Side-chain changes in a minibinder against an archaeal GTP-binding protein

A tryptophan on a strand, surrounded by methionines and phenylalanines, marked the site on this archaeal GTP-binding protein where a 63-residue helical minibinder was placed. All structures and outcomes below came from a prediction model rather than measurement, and real binding may differ.

Target sequence: MGDPQSVHIKMVIIGDGAVGKTSIAKRYLREGYRKEYIRTIGADFYMQKRIYGLELDSFTIHWMIWDLSGQATFNNVRKMFYKGAKAALLVFDISRPETYYNLPNWINEFWQKAGGSYPFVLVANKSDLRGTEYDNVPRSSGKKYAKILSEYAGFEVPCIETSALENWNIDESFRKLTNVIFEWAKRASLI

Starting binder sequence: MSKTDRYWEEMEKLAEKAKKSKDKEERAVIKLAMGNILYEIMAESDEDYDELFDRFKKILKRI

Computed backbone of the complex, before any changes:
Amino acid sequence: MGDPQSVHIKMVIIGDGAVGKTSIAKRYLREGYRKEYIRTIGADFYMQKRIYGLELDSFTIHWMIWDLSGQATFNNVRKMFYKGAKAALLVFDISRPETYYNLPNWINEFWQKAGGSYPFVLVANKSDLRGTEYDNVPRSSGKKYAKILSEYAGFEVPCIETSALENWNIDESFRKLTNVIFEWAKRASLI
Amino acid sequence: MSKTDRYWEEMEKLAEKAKKSKDKEERAVIKLAMGNILYEIMAESDEDYDELFDRFKKILKRI
């Protein structure tokens, strides 16, 4: 025992425009420790190596993070975007209620086009706006929806408050996603 | 011919198709397909990720 297992995971960051998807990805890359860097290749492909400690073992995760802008309106582009994705961050903007109300469309698209009910984390971004006049989607709304989704999906769907601007909870959102992926894989007898 | 070699051959064929295309949607789809092939190569190969990524970037620049 003991050697970290190396796993490769394609994941997507999804949600309405201007919710901060790209900012989250770039922040995560800057906050990494001891990393082999991911290079943007014109369609915001990010690759990041992270070492995570899980119960009794450690794992090396090689993330391929996809954040496609500009071309997401074409169905064939979105189909290819989701192909092979096994996880997601699903992002909404706490200052813009329509981005919260559109979440079901993103969940349906992800599961349909990825071809399975794969794990994701709800990300309530721009939480630096809490307590201002822009605090428009209550913290309880994200928590309630995550609970409903967890019951429906049959696995935990966490909701986490983030700020890419202030670098709040960016690393934690990926750590939570990692935990959900491994718990999901254990139940599916994949590990 | 290795499985990785076949992936690189497929990558090159896709790059040629994209180079000749004037259709924005088709070019975007091909570039994403090339990214998915890179993911498969990285999962199969023991080579350094920077070298694989550099090779990918050189192919992509020809588009």

Initially, binder helix 2 set L32 against that tryptophan, target W66, and against target F45, V77, M80 and F81. Helix 3 reached the target's strands through Y49 and F53. Each candidate was made from the best design up to that point, called the parent, and all changes were in the binder.

Candidate 1 combined K24L and Y49L, and predicted binding was essentially unchanged. L24 found a contact with target I41, while L49 lost the tyrosine's hydrogen bond and packing with target H8 and only grazed H62. Gain and loss may have cancelled, and the parent was retained.

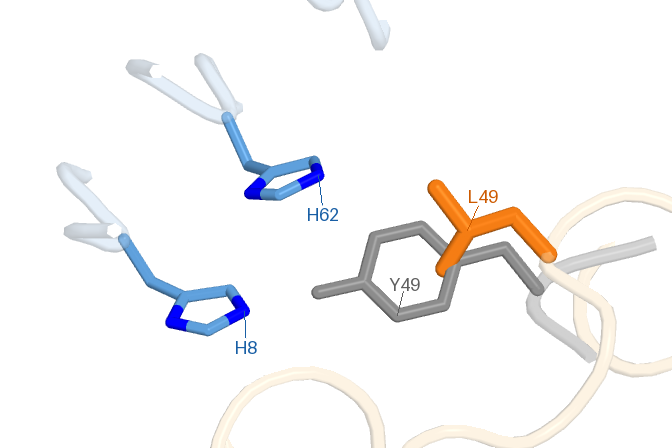
Y49L is shown near target H8 and H62, with the old side chain gray, the new one orange and target residues blue. Each close-up shows one of several predicted models, with close polar atoms joined by dashes; the discussion ignores those that don't recur across predictions.

Candidate 2, with A33R and L38F, had weaker predicted binding. R33 stayed against target M80, but position 38 moved from target M64 to M47, and binder Y49 left target H8 and H62. The larger ring may have disturbed packing along the strands, although neither change was tested alone.

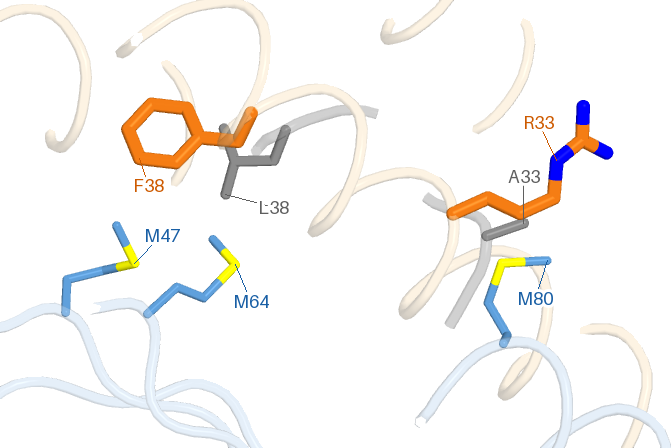
L38F and A33R are shown with target M47, M64 and M80.

In candidate 3, K24L and L60V left predicted binding about level. L24 again met target I41, and V60 brushed target I38 where leucine had made no steady contact. These contacts apparently added little, and neither change was kept.

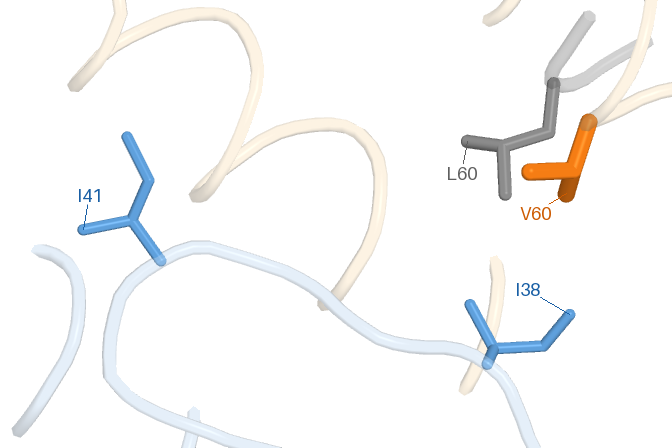
L60V is shown with target I38 and I41.

E25R weakened predicted binding in candidate 4. Arginine preserved this helix 2 position's contact with target F74 but lost its hydrogen bond to target N76. The missing bond, the added length or the reversed charge could each have been responsible.

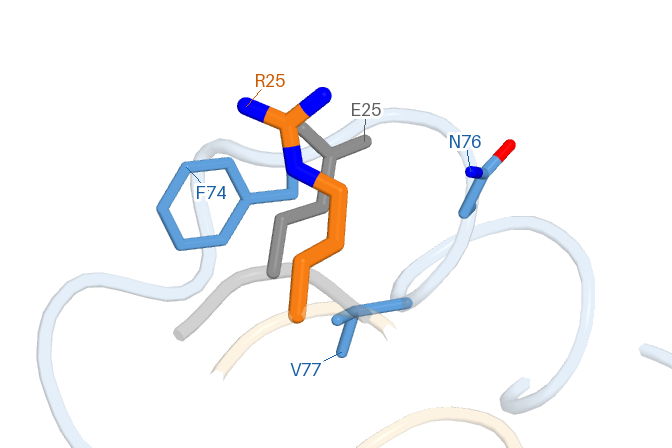
E25R is shown beside target F74, N76 and V77.

Candidate 5 carried L38N and was predicted to bind more weakly. Leucine had rested on target M64, whereas asparagine only skimmed M64 and M47. A polar amide was probably a poor partner for these two methionines.

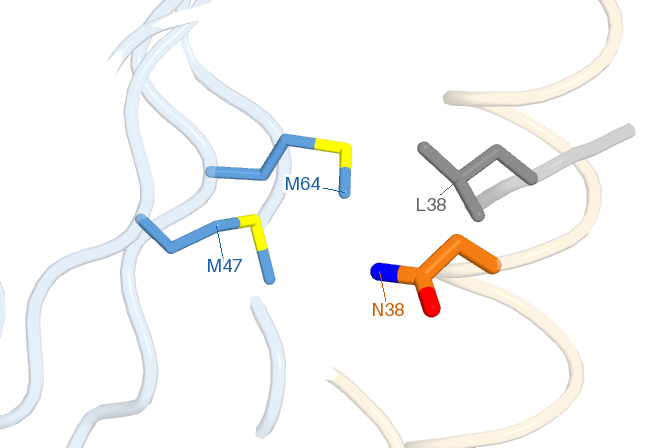
L38N is shown near target M47 and M64.

Candidate 6 paired N36E with F53W, giving weaker predicted binding. In the parent, N36 lay against target W66 and hydrogen-bonded to target K10 and the M80 backbone, while F53 touched target M47. The candidate could not be placed reliably, so its contacts were unknown. Losing the amide's hydrogen-bond donor and enlarging the ring were both plausible causes.

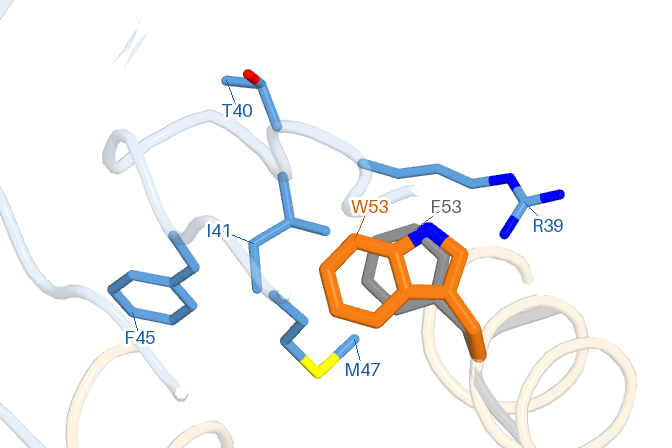
F53W is laid onto the parent's pose near target T40, I41, F45 and M47.

Candidate 7 paired Y39H with D50Y, giving stronger predicted binding. Y39 had spanned target H8, I9, K10 and M64; the smaller histidine settled on K10, and the backbone hydrogen bond moved there from H8. On helix 3, D50 had lacked a steady partner, but Y50 reached target R34 and E36, and binder F53 also met E36. Wider coverage of this loop may have helped, though the two changes could not be credited separately. This candidate became the parent.

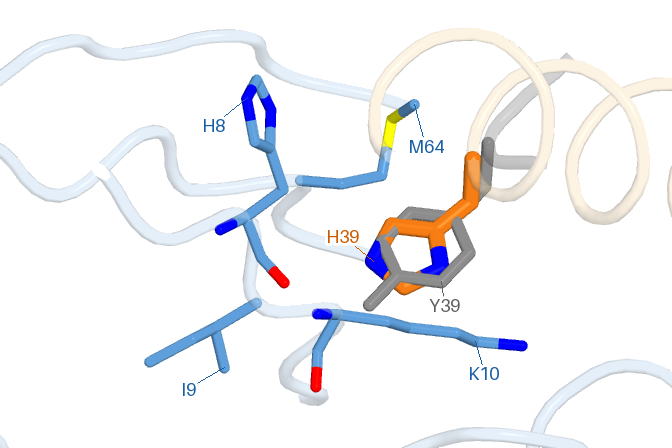
Y39H is shown with target H8, I9, K10 and M64.

With A28W and F56Q, candidate 8 was predicted to bind far more weakly. Position 28 exchanged target I41 for L68, A72 and V77. F56 had covered target I38 and F45, but glutamine scarcely reached F45, which binder L32 also lost. The tryptophan's new contacts seemingly could not offset the thinner cover on F45, and its bulk may itself have been harmful.

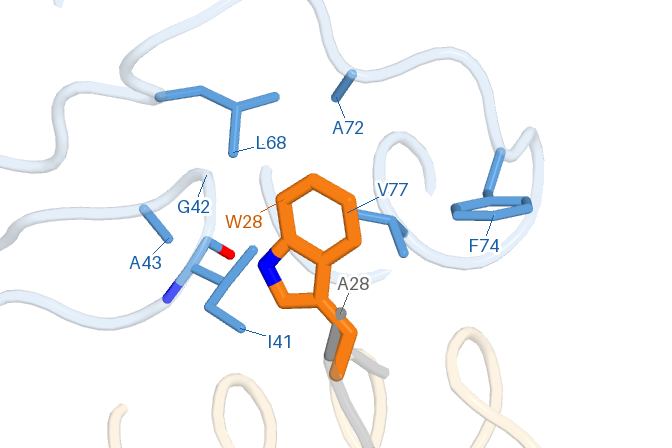
A28W is shown among target I41, L68, A72 and V77.

Y49P, in candidate 9, strengthened predicted binding. Proline kept the tyrosine's contacts with target M47 and H62 and added H8, while binder L32 gained target A43. Proline is most easily accommodated near the start of a helix, and its compact, rigid ring may have seated helix 3 in a way that the earlier leucine did not. The change was carried forward.

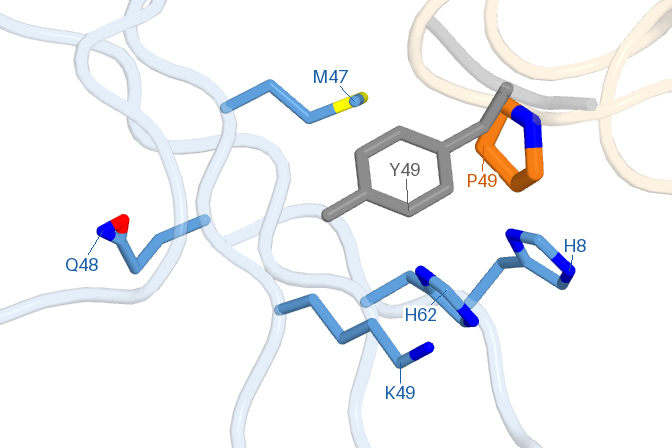
Y49P is shown beside target H8, M47 and H62.

Candidate 10 introduced E25P with no appreciable effect on predicted binding, and the parent stood. Proline retained target F74 and gave up the hydrogen bond to target N76. That bond therefore looked dispensable, which pointed to charge or size as the earlier problem with arginine.

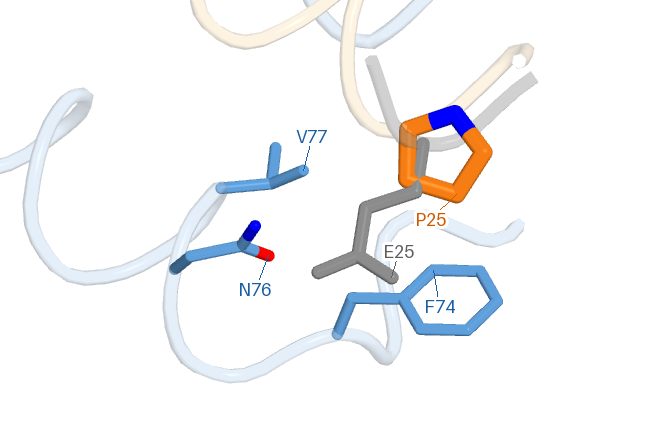
E25P is shown beside target F74, N76 and V77.

L32D and F56H made predicted binding far weaker in candidate 11. No dependable pose emerged to compare with the parent, where L32 filled the hydrophobic patch around target W66 and F56 touched target F45. Burying a carboxylate among nonpolar side chains is costly, so L32D was the likelier main cause, although it was not isolated.

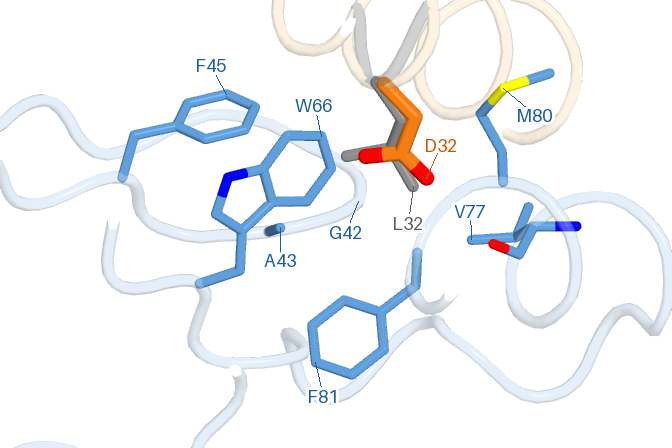
L32D is laid onto the parent's pose among target F45, W66, V77, M80 and F81.

Candidate 12 took F56H alone, and predicted binding was weaker. Histidine still met target F45 and added I38, while binder K31 lost its hydrogen bond to target T40. The more polar ring probably suited this nonpolar surface less well. The decline was smaller than in candidate 11, supporting an additional penalty from L32D.

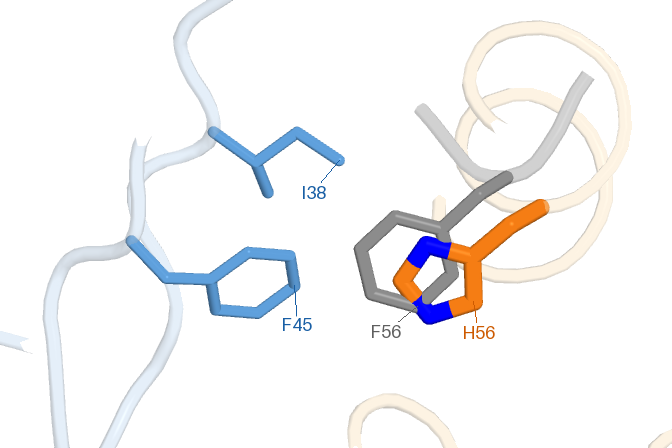
F56H is shown with target I38 and F45.

For candidate 13, Y50E and K57L produced much weaker predicted binding. Y50 had lain across target R34, E36, M47 and K49 and hydrogen-bonded to the K49 backbone; glutamate kept only a marginal touch on M47. L57 lost the lysine's salt bridge to target E36 and its contact with I38. Together the changes stripped contacts from helix 3 and made it more negative beside an acidic target residue, a likely source of the decline.

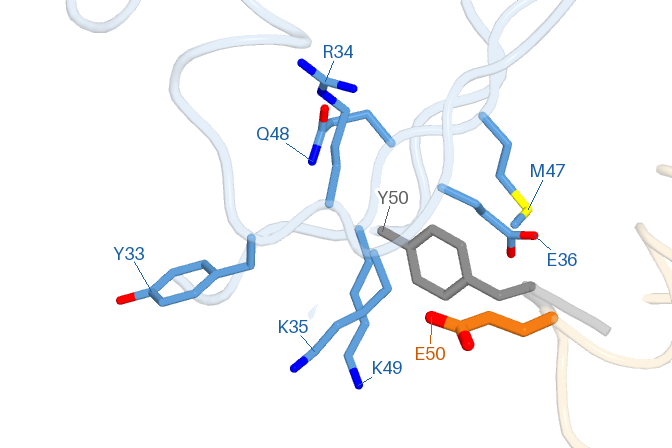
Y50E is shown near target R34, E36, M47 and K49.

Candidate 14, bearing K31L and F53D, was far weaker in predicted binding. L31 held target I41 but lost T40. F53 had contacted target E36, Y37, F45, M47 and M64, whereas aspartate kept only Y37 and M47. Its new hydrogen bond to Y37 probably could not replace the ring's broad packing, though K31L may have contributed too.

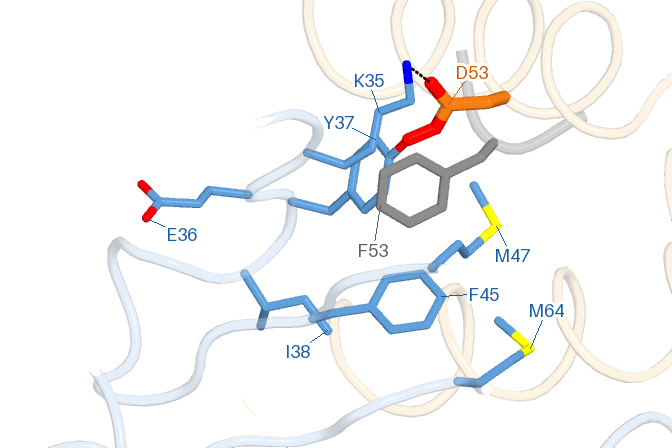
F53D is shown among target E36, Y37, F45, M47 and M64.

In candidate 15, R27K and L32I greatly weakened predicted binding. K27 lost the arginine's faint contact with target I41. I32 remained on target A43, W66, V77 and M80 but no longer reached G42, F45 or F81, and binder K31 lost its bond to target T40. Isoleucine branches closer to the backbone than leucine, suggesting that this patch required a particular shape as well as hydrophobicity.

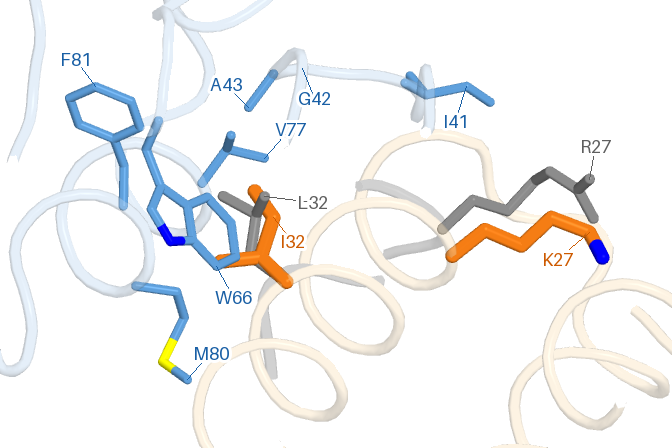
L32I and R27K are shown with target I41, G42, W66, V77, M80 and F81.

Candidate 16 combined V29F with F56I, and predicted binding was far weaker. Position 29 stayed on target N76 but traded V77 for M80, while I56 left target F45 and only brushed I38. Binder E25 and K31 lost their hydrogen bonds to the target. The bulkier F29 may have shifted helix 2, but its effect could not be separated from that of uncovering F45.

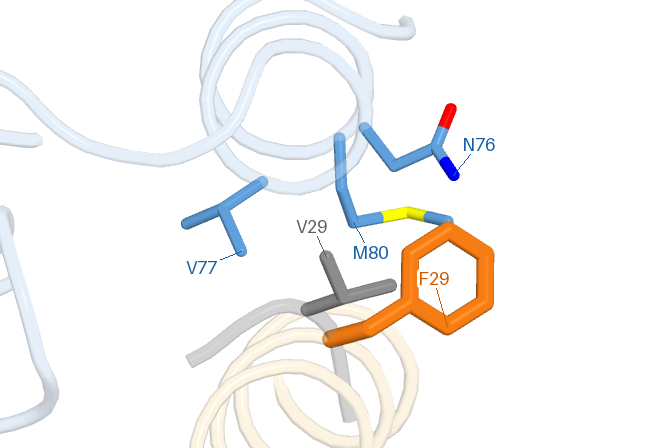
V29F is shown with target N76, V77 and M80.

In candidate 17, R27K and K31M strengthened predicted binding, and both were kept. K27 now rested on target I41, which arginine had only grazed. M31 maintained the packing on target T40 and I41 without the lysine's hydrogen bond. A long, uncharged side chain may have suited this loop, but neither change was isolated. The presence of R27K here further implicated L32I in candidate 15.

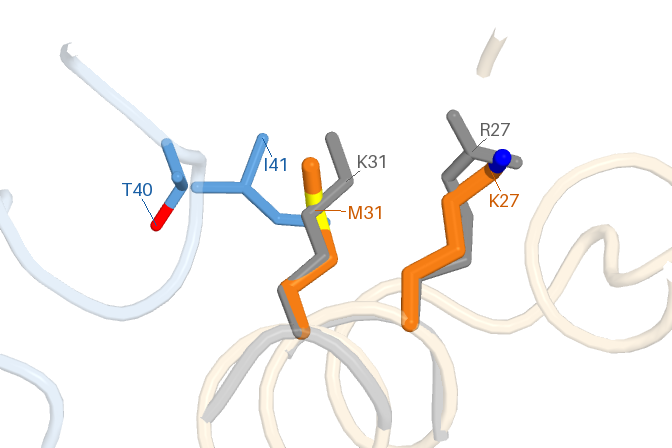
K31M and R27K are shown with target T40 and I41.

Candidate 17 was the best design overall. It carried R27K, K31M, Y39H, Y49P and D50Y, and its predicted binding was far stronger than that of the starting binder, with a confidently modelled interface.

Final binder sequence: MSKTDRYWEEMEKLAEKAKKSKDKEEKAVIMLAMGNILHEIMAESDEDPYELFDRFKKILKRI

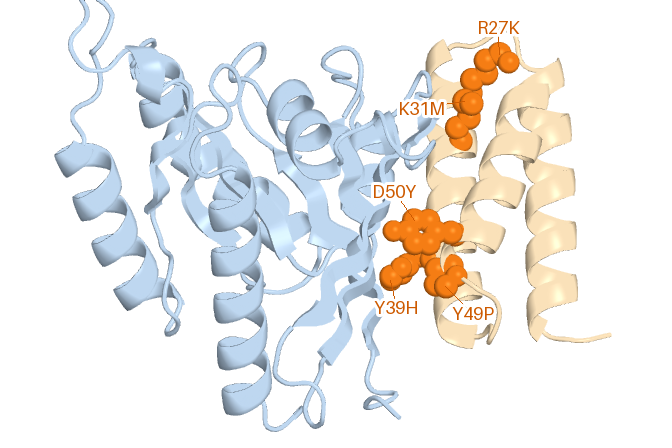
The final complex is shown with the target pale blue, the binder pale orange and the side chains that differ from the start as orange spheres.

The predictions favored a nonpolar core, with leucine at binder position 32 against target W66, leucine at 38 on target M64, and phenylalanines at 53 and 56 covering target F45. Proline was preferred at 49. On the less certain evidence of paired changes, they also favored small residues at 28 and 29, methionine at 31, asparagine at 36, histidine at 39, tyrosine at 50, and lysines at 27 and 57. They argued against polar or charged side chains in the core and arginine at 25, and probably against isoleucine at 32, acidic residues at 50 and large rings at 28 or 29.